Editing a minibinder against a Jannaschia DUF1127 protein

The target is a DUF1127 domain-containing protein from Jannaschia: MAYTTYGNSAAGTNTLRDRITTRIQTARADYAKWRVYRRTVNELEALSNRDLADLGLARGMIRSVAIEAAYGN

The starting design is a minibinder of 79 residues: QLAALREAAARAAGRRLRTTLRKAQEVVATNPTVQGVRDTLAALDRFEQDPALSETLKEVVRLLRRKFQRILPEVKRNN

Structure prediction before any mutation:
């Protein structure tokens, strides 16, 4: 009577482990993107308005630049 | 001592990038040419590979490269 229990349990456990691993890897990738966003905002906000203008940026553009750097196309 | 040298190199690389981009934007605004845009793209490639440049400024370089790449077809059409 062991013909289905072990296989089904092993297959179900492997599938669940794979789903959990995928969610952890996705969360790590999302955290890495957020860290790029935060770093970009912090470093650009520390620049003077002249330094930003030399880069072709305005202070109001910092958030959109950081979003594109972290999450962009 | 090594940290101070790295900081000085990073400041110098950032100044070179800002100077280069200010000049490139002035040239494109007044008289855009295909060669001028290509020269700017080549300079941005060099800055992206510069180990002294901060990772944040390298991300700005990548964004600006995409901007100048989109301008190139418009300049070609006008010539």
């Amino acid at each position: 009577m062991a013909y289905t229990t072990y296989g089904n349990s092993a297959a179900g456990t492997n599938t669940l482990r794979d789903r959990i691993t995928t969610r952890i890897q996705t969360a790590r990738a999302d955290y890495a993107k957020w860290r790029v966003y935060r770093r970009t905002v912090n470093e650009l906000e520390a620049l003077s308005n002249r330094d930003l203008a030399d880069l072709g940026l305005a202070r109001g553009m910092i958030r959109s630049v950081a979003i594109e750097a972290a999450y962009g196309n | 001592q090594l940290a101070a040298l790295r900081e000085a190199a990073a400041r110098a690389a950032g100044r070179r990038l800002r100077t280069t981009l200010r000049k490139a934007q002035e040239v494109v605004a007044t008289n855009p040419t295909v060669q001028g845009v290509r020269d700017t793209l080549a300079a941005l490639d060099r800055f992206e590979q510069d180990p002294a440049l901060s990772e944040t400024l390298k991300e700005v370089v990548r964004l600006l490269r995409r901007k100048f790449q989109r301008i190139l077809p418009e300049v070609k059409r006008n010539n």

The site is mostly helical. Helix 1 of the binder lies against target D51, D54 and L55, where acidic side chains sit beside a hydrophobic one. Helix 3 meets target T40, E43 and L44 and also reaches target E68 and A69.

All structures and binding outcomes here are predictions, with no measured affinities behind them. Each step makes one edit to the working design, the best variant so far, and is judged against it.

What does Q69R do in helix 3? It is predicted to be neutral. Neither glutamine nor arginine keeps a steady contact with the target, so the added charge appears to have no partner. Q69 stays.

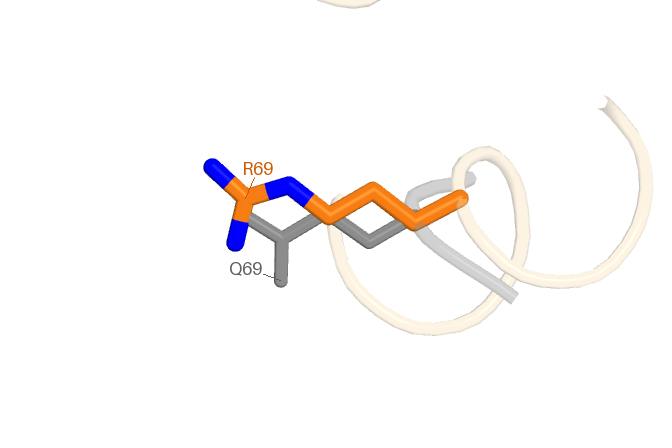
Q69R, with the old side chain gray and the new one orange; target residues, blue in close-ups, are too distant to appear here. Throughout, dashed lines are the polar contacts of just the one model drawn; the text follows the consensus of the predictions, so the two can differ.

How does R18G fare in helix 1? This edit is predicted to be strongly deleterious. Binder R18 rests against target D51, D54 and L55 and forms a salt bridge with D51. With glycine, the binder can no longer be placed reliably on the target. Losing the side chain probably removes an anchor, and glycine may also loosen the helix. R18 is retained.

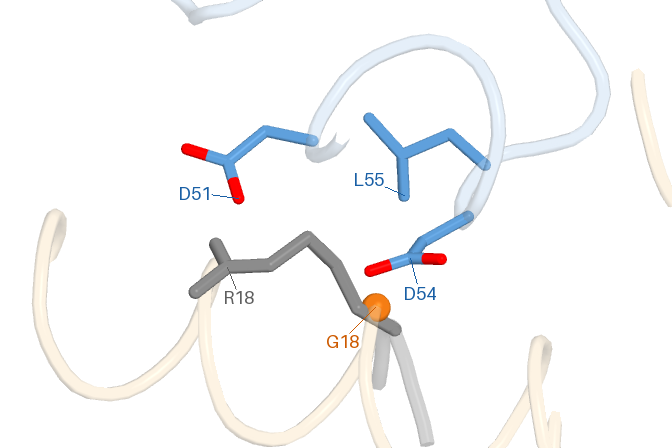
R18G, with target D51, D54 and L55.

What about Q1S, in the loop at the binder's N-terminus? The edit is predicted to be beneficial and enters the working design. Neither residue touches the target consistently, so the contacts do not explain the gain.

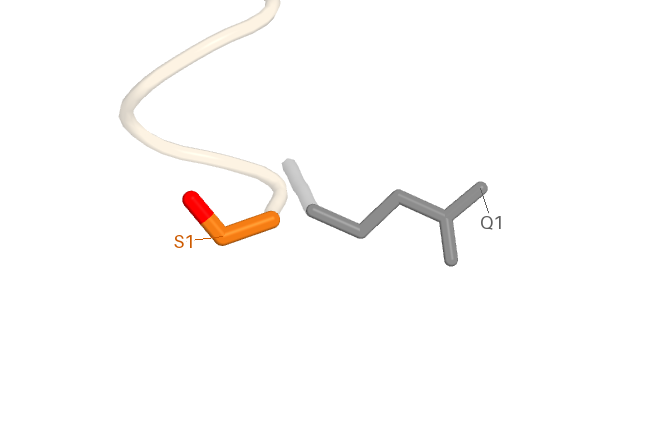
Q1S, with the old binder overlaid on the new pose and no target residue near enough to draw.

Does E59I in helix 3 make a difference? Its effect is predicted to be neutral. Isoleucine lies against target A69 just as glutamate does, so trading the charge for a branched hydrocarbon reaches nothing new. The working design keeps E59.

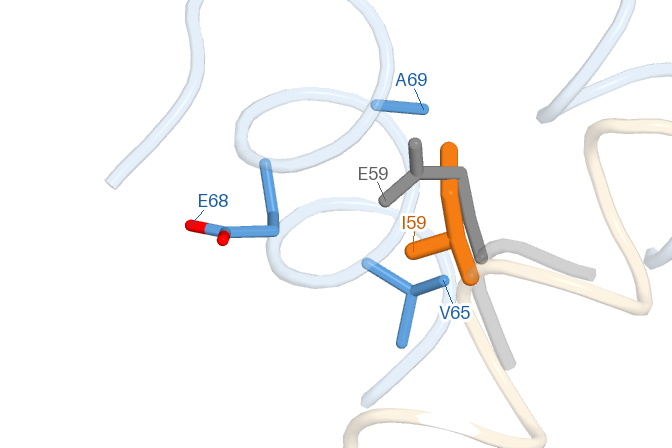
E59I, with target V65, E68 and A69.

What follows from L64N, also in helix 3? It is predicted to be strongly beneficial and is carried forward. Leucine leans on target L55, whereas asparagine hydrogen-bonds to that residue's backbone. Nearby packing shifts too: binder V60 moves from target L57 to target L55, binder L57 also meets target L55, and binder L63 reaches target L57. The short amide may satisfy a backbone polar group that leucine cannot, while letting its hydrophobic neighbours settle differently.

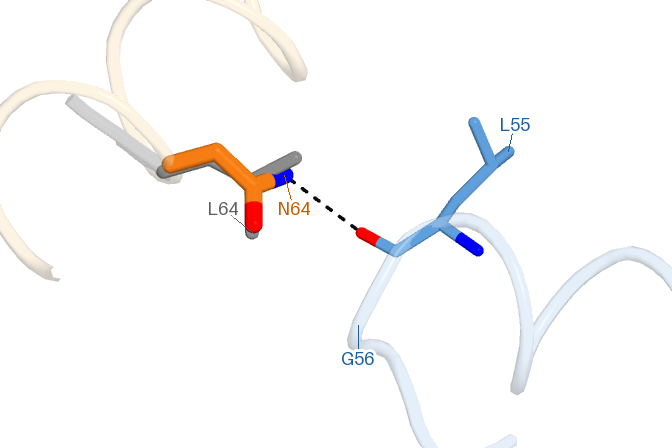
L64N, with target L55 and G56.

How does the design respond to L21R in helix 1? The change is predicted to be strongly deleterious and is set aside. Binder L21 sits against target L55, while arginine finds no lasting contact and the binder adopts a different pose. In this design, a charged side chain seems a poor substitute for that hydrophobic packing.

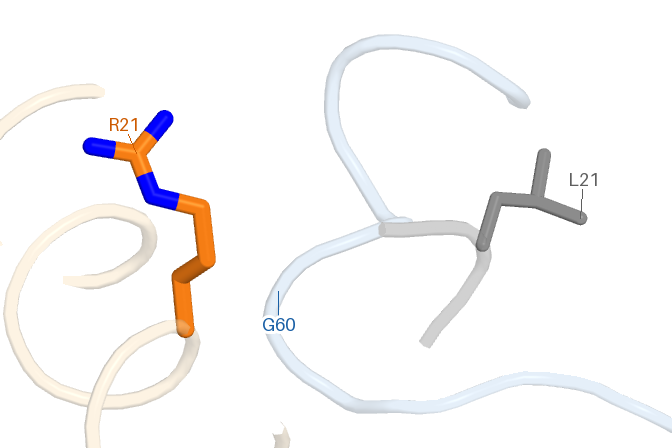
L21R, with the old binder overlaid on the new pose and target G60 drawn.

And L21I, at the same position? This one is predicted to be neutral. Isoleucine preserves the contact with target L55 and adds target D54, while the backbones of binder R22 and target D54 gain a hydrogen bond. In exchange, binder Q25 loses its bond to the D54 backbone, and binder S54 loses its bond to target E43. The gains and losses may cancel, and L21 stays.

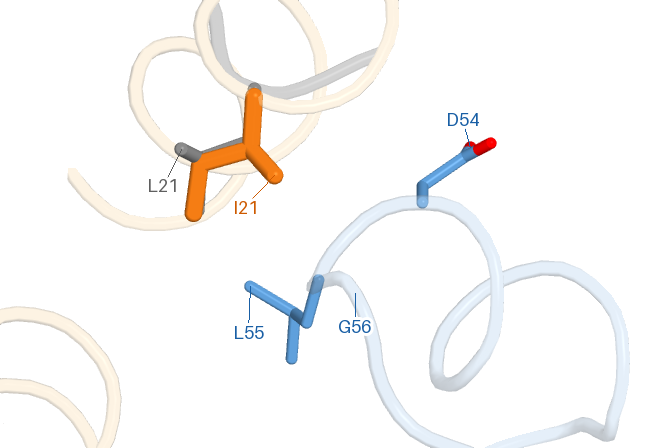
L21I, with target D54, L55 and G56.

What happens with E59F in helix 3? Phenylalanine is predicted to be beneficial, and the working design becomes Q1S+E59F+L64N. Where glutamate meets only target A69, the ring spreads over V65, E68 and A69. Binder L63 switches from target L57 to target V65, and binder L57 leaves target L55. Since isoleucine brings no gain here, the ring's broader coverage of the target helix probably matters more than removing the charge.

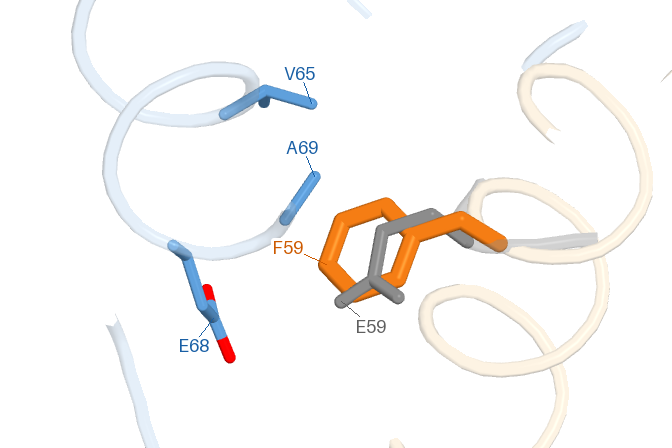
E59F, with target V65, E68 and A69.

What is the effect of N78H, near the end of helix 3? It is predicted to be neutral and is not adopted. Neither asparagine nor histidine engages the target steadily, which fits a position outside the interface.

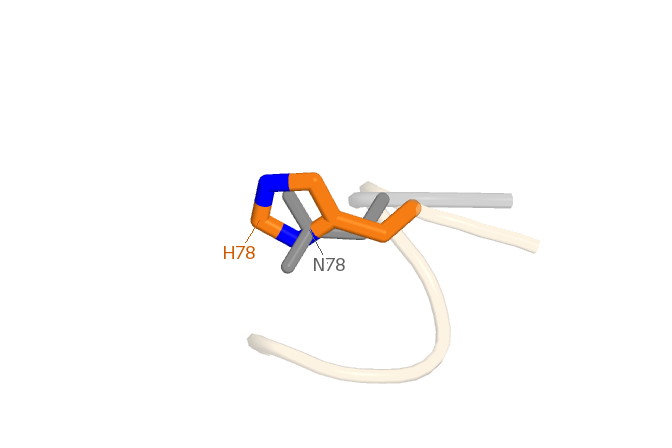
N78H, with no target residue close enough to show.

Where does R22N in helix 1 leave the design? The edit is predicted to be neutral, so R22 remains. Arginine forms a salt bridge with target D54 but also lies near the positive charge of target R50. Asparagine still touches D54 and gives up both the attraction and the repulsion, which plausibly offset each other.

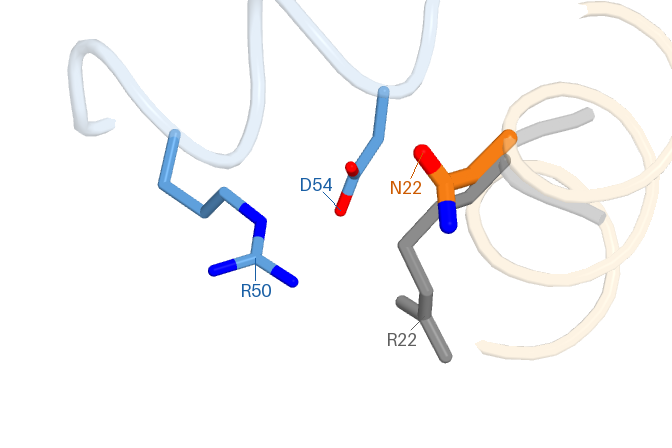
R22N, with target R50 and D54.

How does L21N in helix 1 compare? It too is predicted to be neutral. Leucine's packing against target L55 gives way to a hydrogen bond from asparagine to the backbone of target D54. The polar contact apparently compensates for the hydrophobic one, and the working design is unchanged.

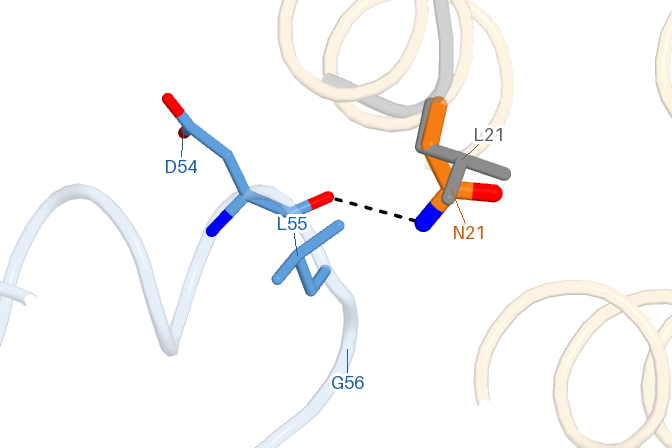
L21N, with target D54, L55 and G56.

What does L21R do now that the binder carries F59? This time it is predicted to be neutral, and leucine stays. Arginine keeps leucine's contact with target L55 and extends to G56, although binder Q25 loses its hydrogen bonds to the backbone of target A53 and D54. Only E59F separates this step from the earlier L21R, which suggests that the ring helps hold the binder in place and makes position 21 more forgiving.

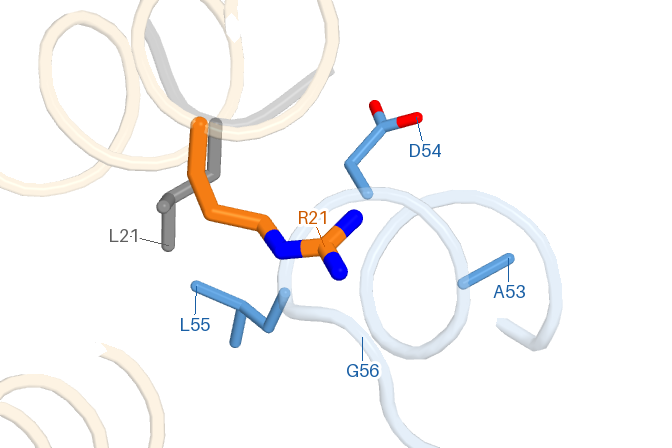
L21R, with target A53, D54, L55 and G56.

And Q69R in helix 3, repeated on the present working design? Again it is predicted to be neutral and is left out. Binder position 69 still has no stable partner on the target with either side chain.

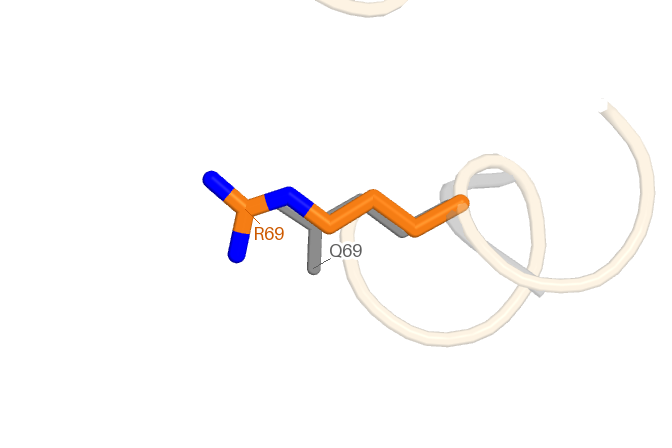
Q69R, with no target residue within drawing distance.

What comes of F59M in helix 3? Methionine is predicted to be deleterious, so F59 is kept. It holds on to target V65 and A69 but lacks the ring's contact with target E68. A slender, flexible chain probably covers this surface less well than a flat aromatic group.

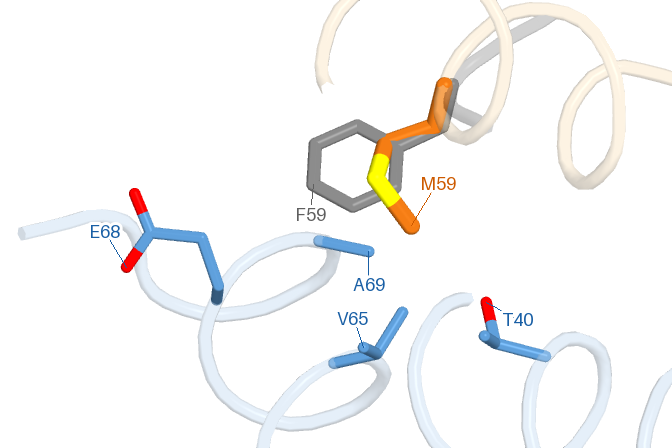
F59M, with target T40, V65, E68 and A69.

How about F59L? This edit is likewise predicted to be deleterious and is dropped. Leucine also meets target V65 and A69 while missing E68. Together with isoleucine and methionine, it suggests that hydrophobicity alone is not enough at binder position 59, and that size and shape count.

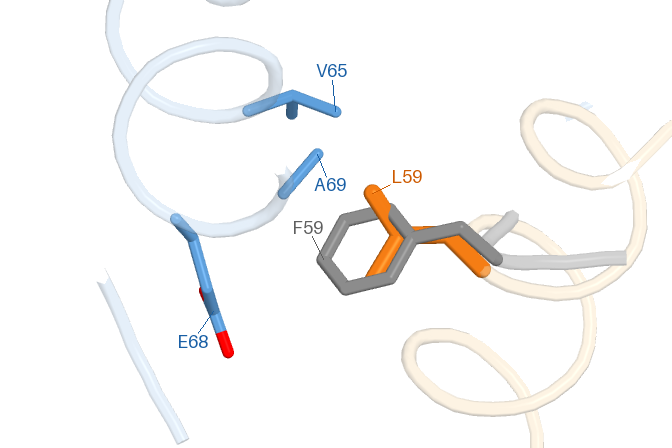
F59L, with target V65, E68 and A69.

What does T56N do early in helix 3? It is predicted to be strongly deleterious, and T56 is retained. Threonine nestles against target T40, E43 and L44 and hydrogen-bonds to E43. Asparagine touches and hydrogen-bonds to both T40 and E43, but loses L44, and the salt bridge between binder R22 and target D54 disappears. Threonine's methyl group may provide a close hydrophobic fit that extra hydrogen bonding cannot replace.

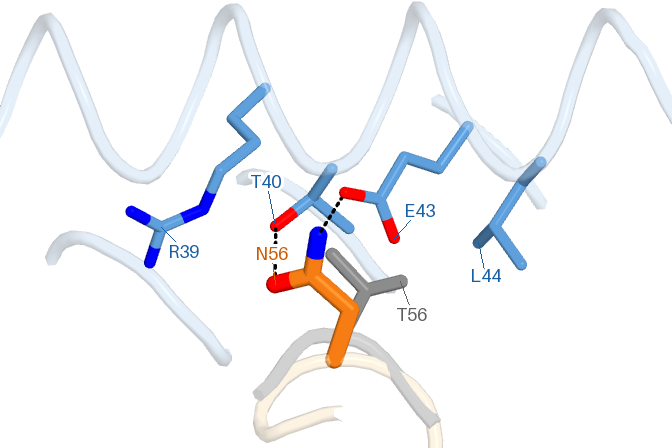
T56N, with target R39, T40, E43 and L44.

Does Q25K in helix 1 change the ranking? It is predicted to be neutral, so Q25 stays. Lysine hydrogen-bonds to the backbone of target A53 and D54, as glutamine does. Both can donate to backbone carbonyls, and the added charge brings no evident advantage.

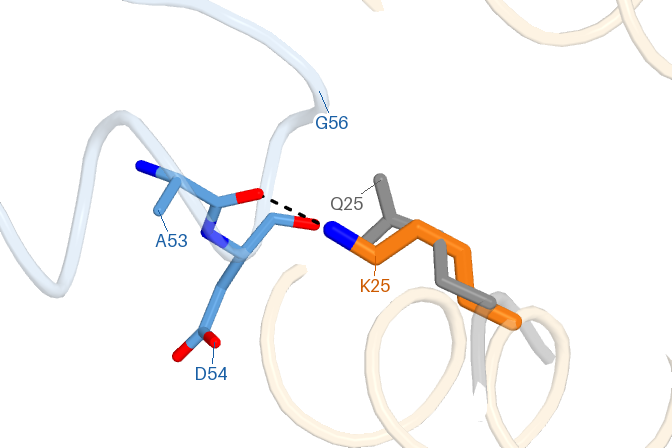
Q25K, with target A53, D54 and G56.

What if the edit is Q25L instead? That is also predicted to be neutral and is not taken up. Leucine gives up glutamine's hydrogen bonds and only grazes target A53, D54 and G56. Those bonds therefore seem to add little overall, perhaps because water can satisfy the same backbone groups.

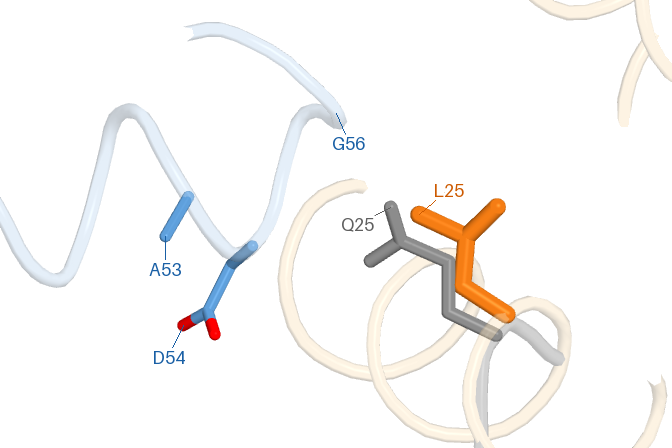
Q25L, with target A53, D54 and G56.

Which variant ranks highest overall? It is Q1S+E59F+L64N, which ranks far above the start in predicted binding and has a confidently modelled interface.

Its sequence is: SLAALREAAARAAGRRLRTTLRKAQEVVATNPTVQGVRDTLAALDRFEQDPALSETLKFVVRLNRRKFQRILPEVKRNN

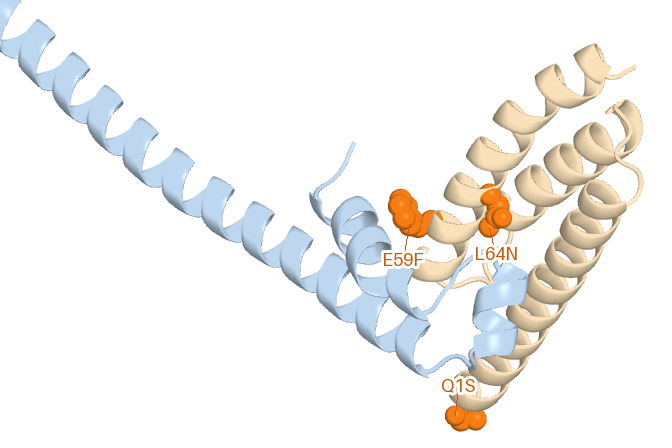
The whole final complex, with the target pale blue, the binder pale orange and the side chains changed by Q1S+E59F+L64N as orange spheres.

What does this target want from a binder? The predictions favor an interface carried by binder positions 18, 56, 59 and 64. At 18 they favor arginine, long enough to lie along target D54 and L55 and charged to pair with D51. At 56 they favor threonine, which combines a hydrogen bond to target E43 with packing against L44. Position 59 does best with an aromatic ring across target V65, E68 and A69, and position 64 with a short amide that bonds to the backbone of target L55. Serine at binder position 1 is also favored, for no reason visible at the interface.

Binder positions 22, 25, 69 and 78 tolerate the substitutions tried, while tolerance at 21 depends on the rest of the design. The predictions argue against glycine at 18, asparagine at 56, an aliphatic chain in place of the ring at 59, and arginine at 21 when the binder lacks F59.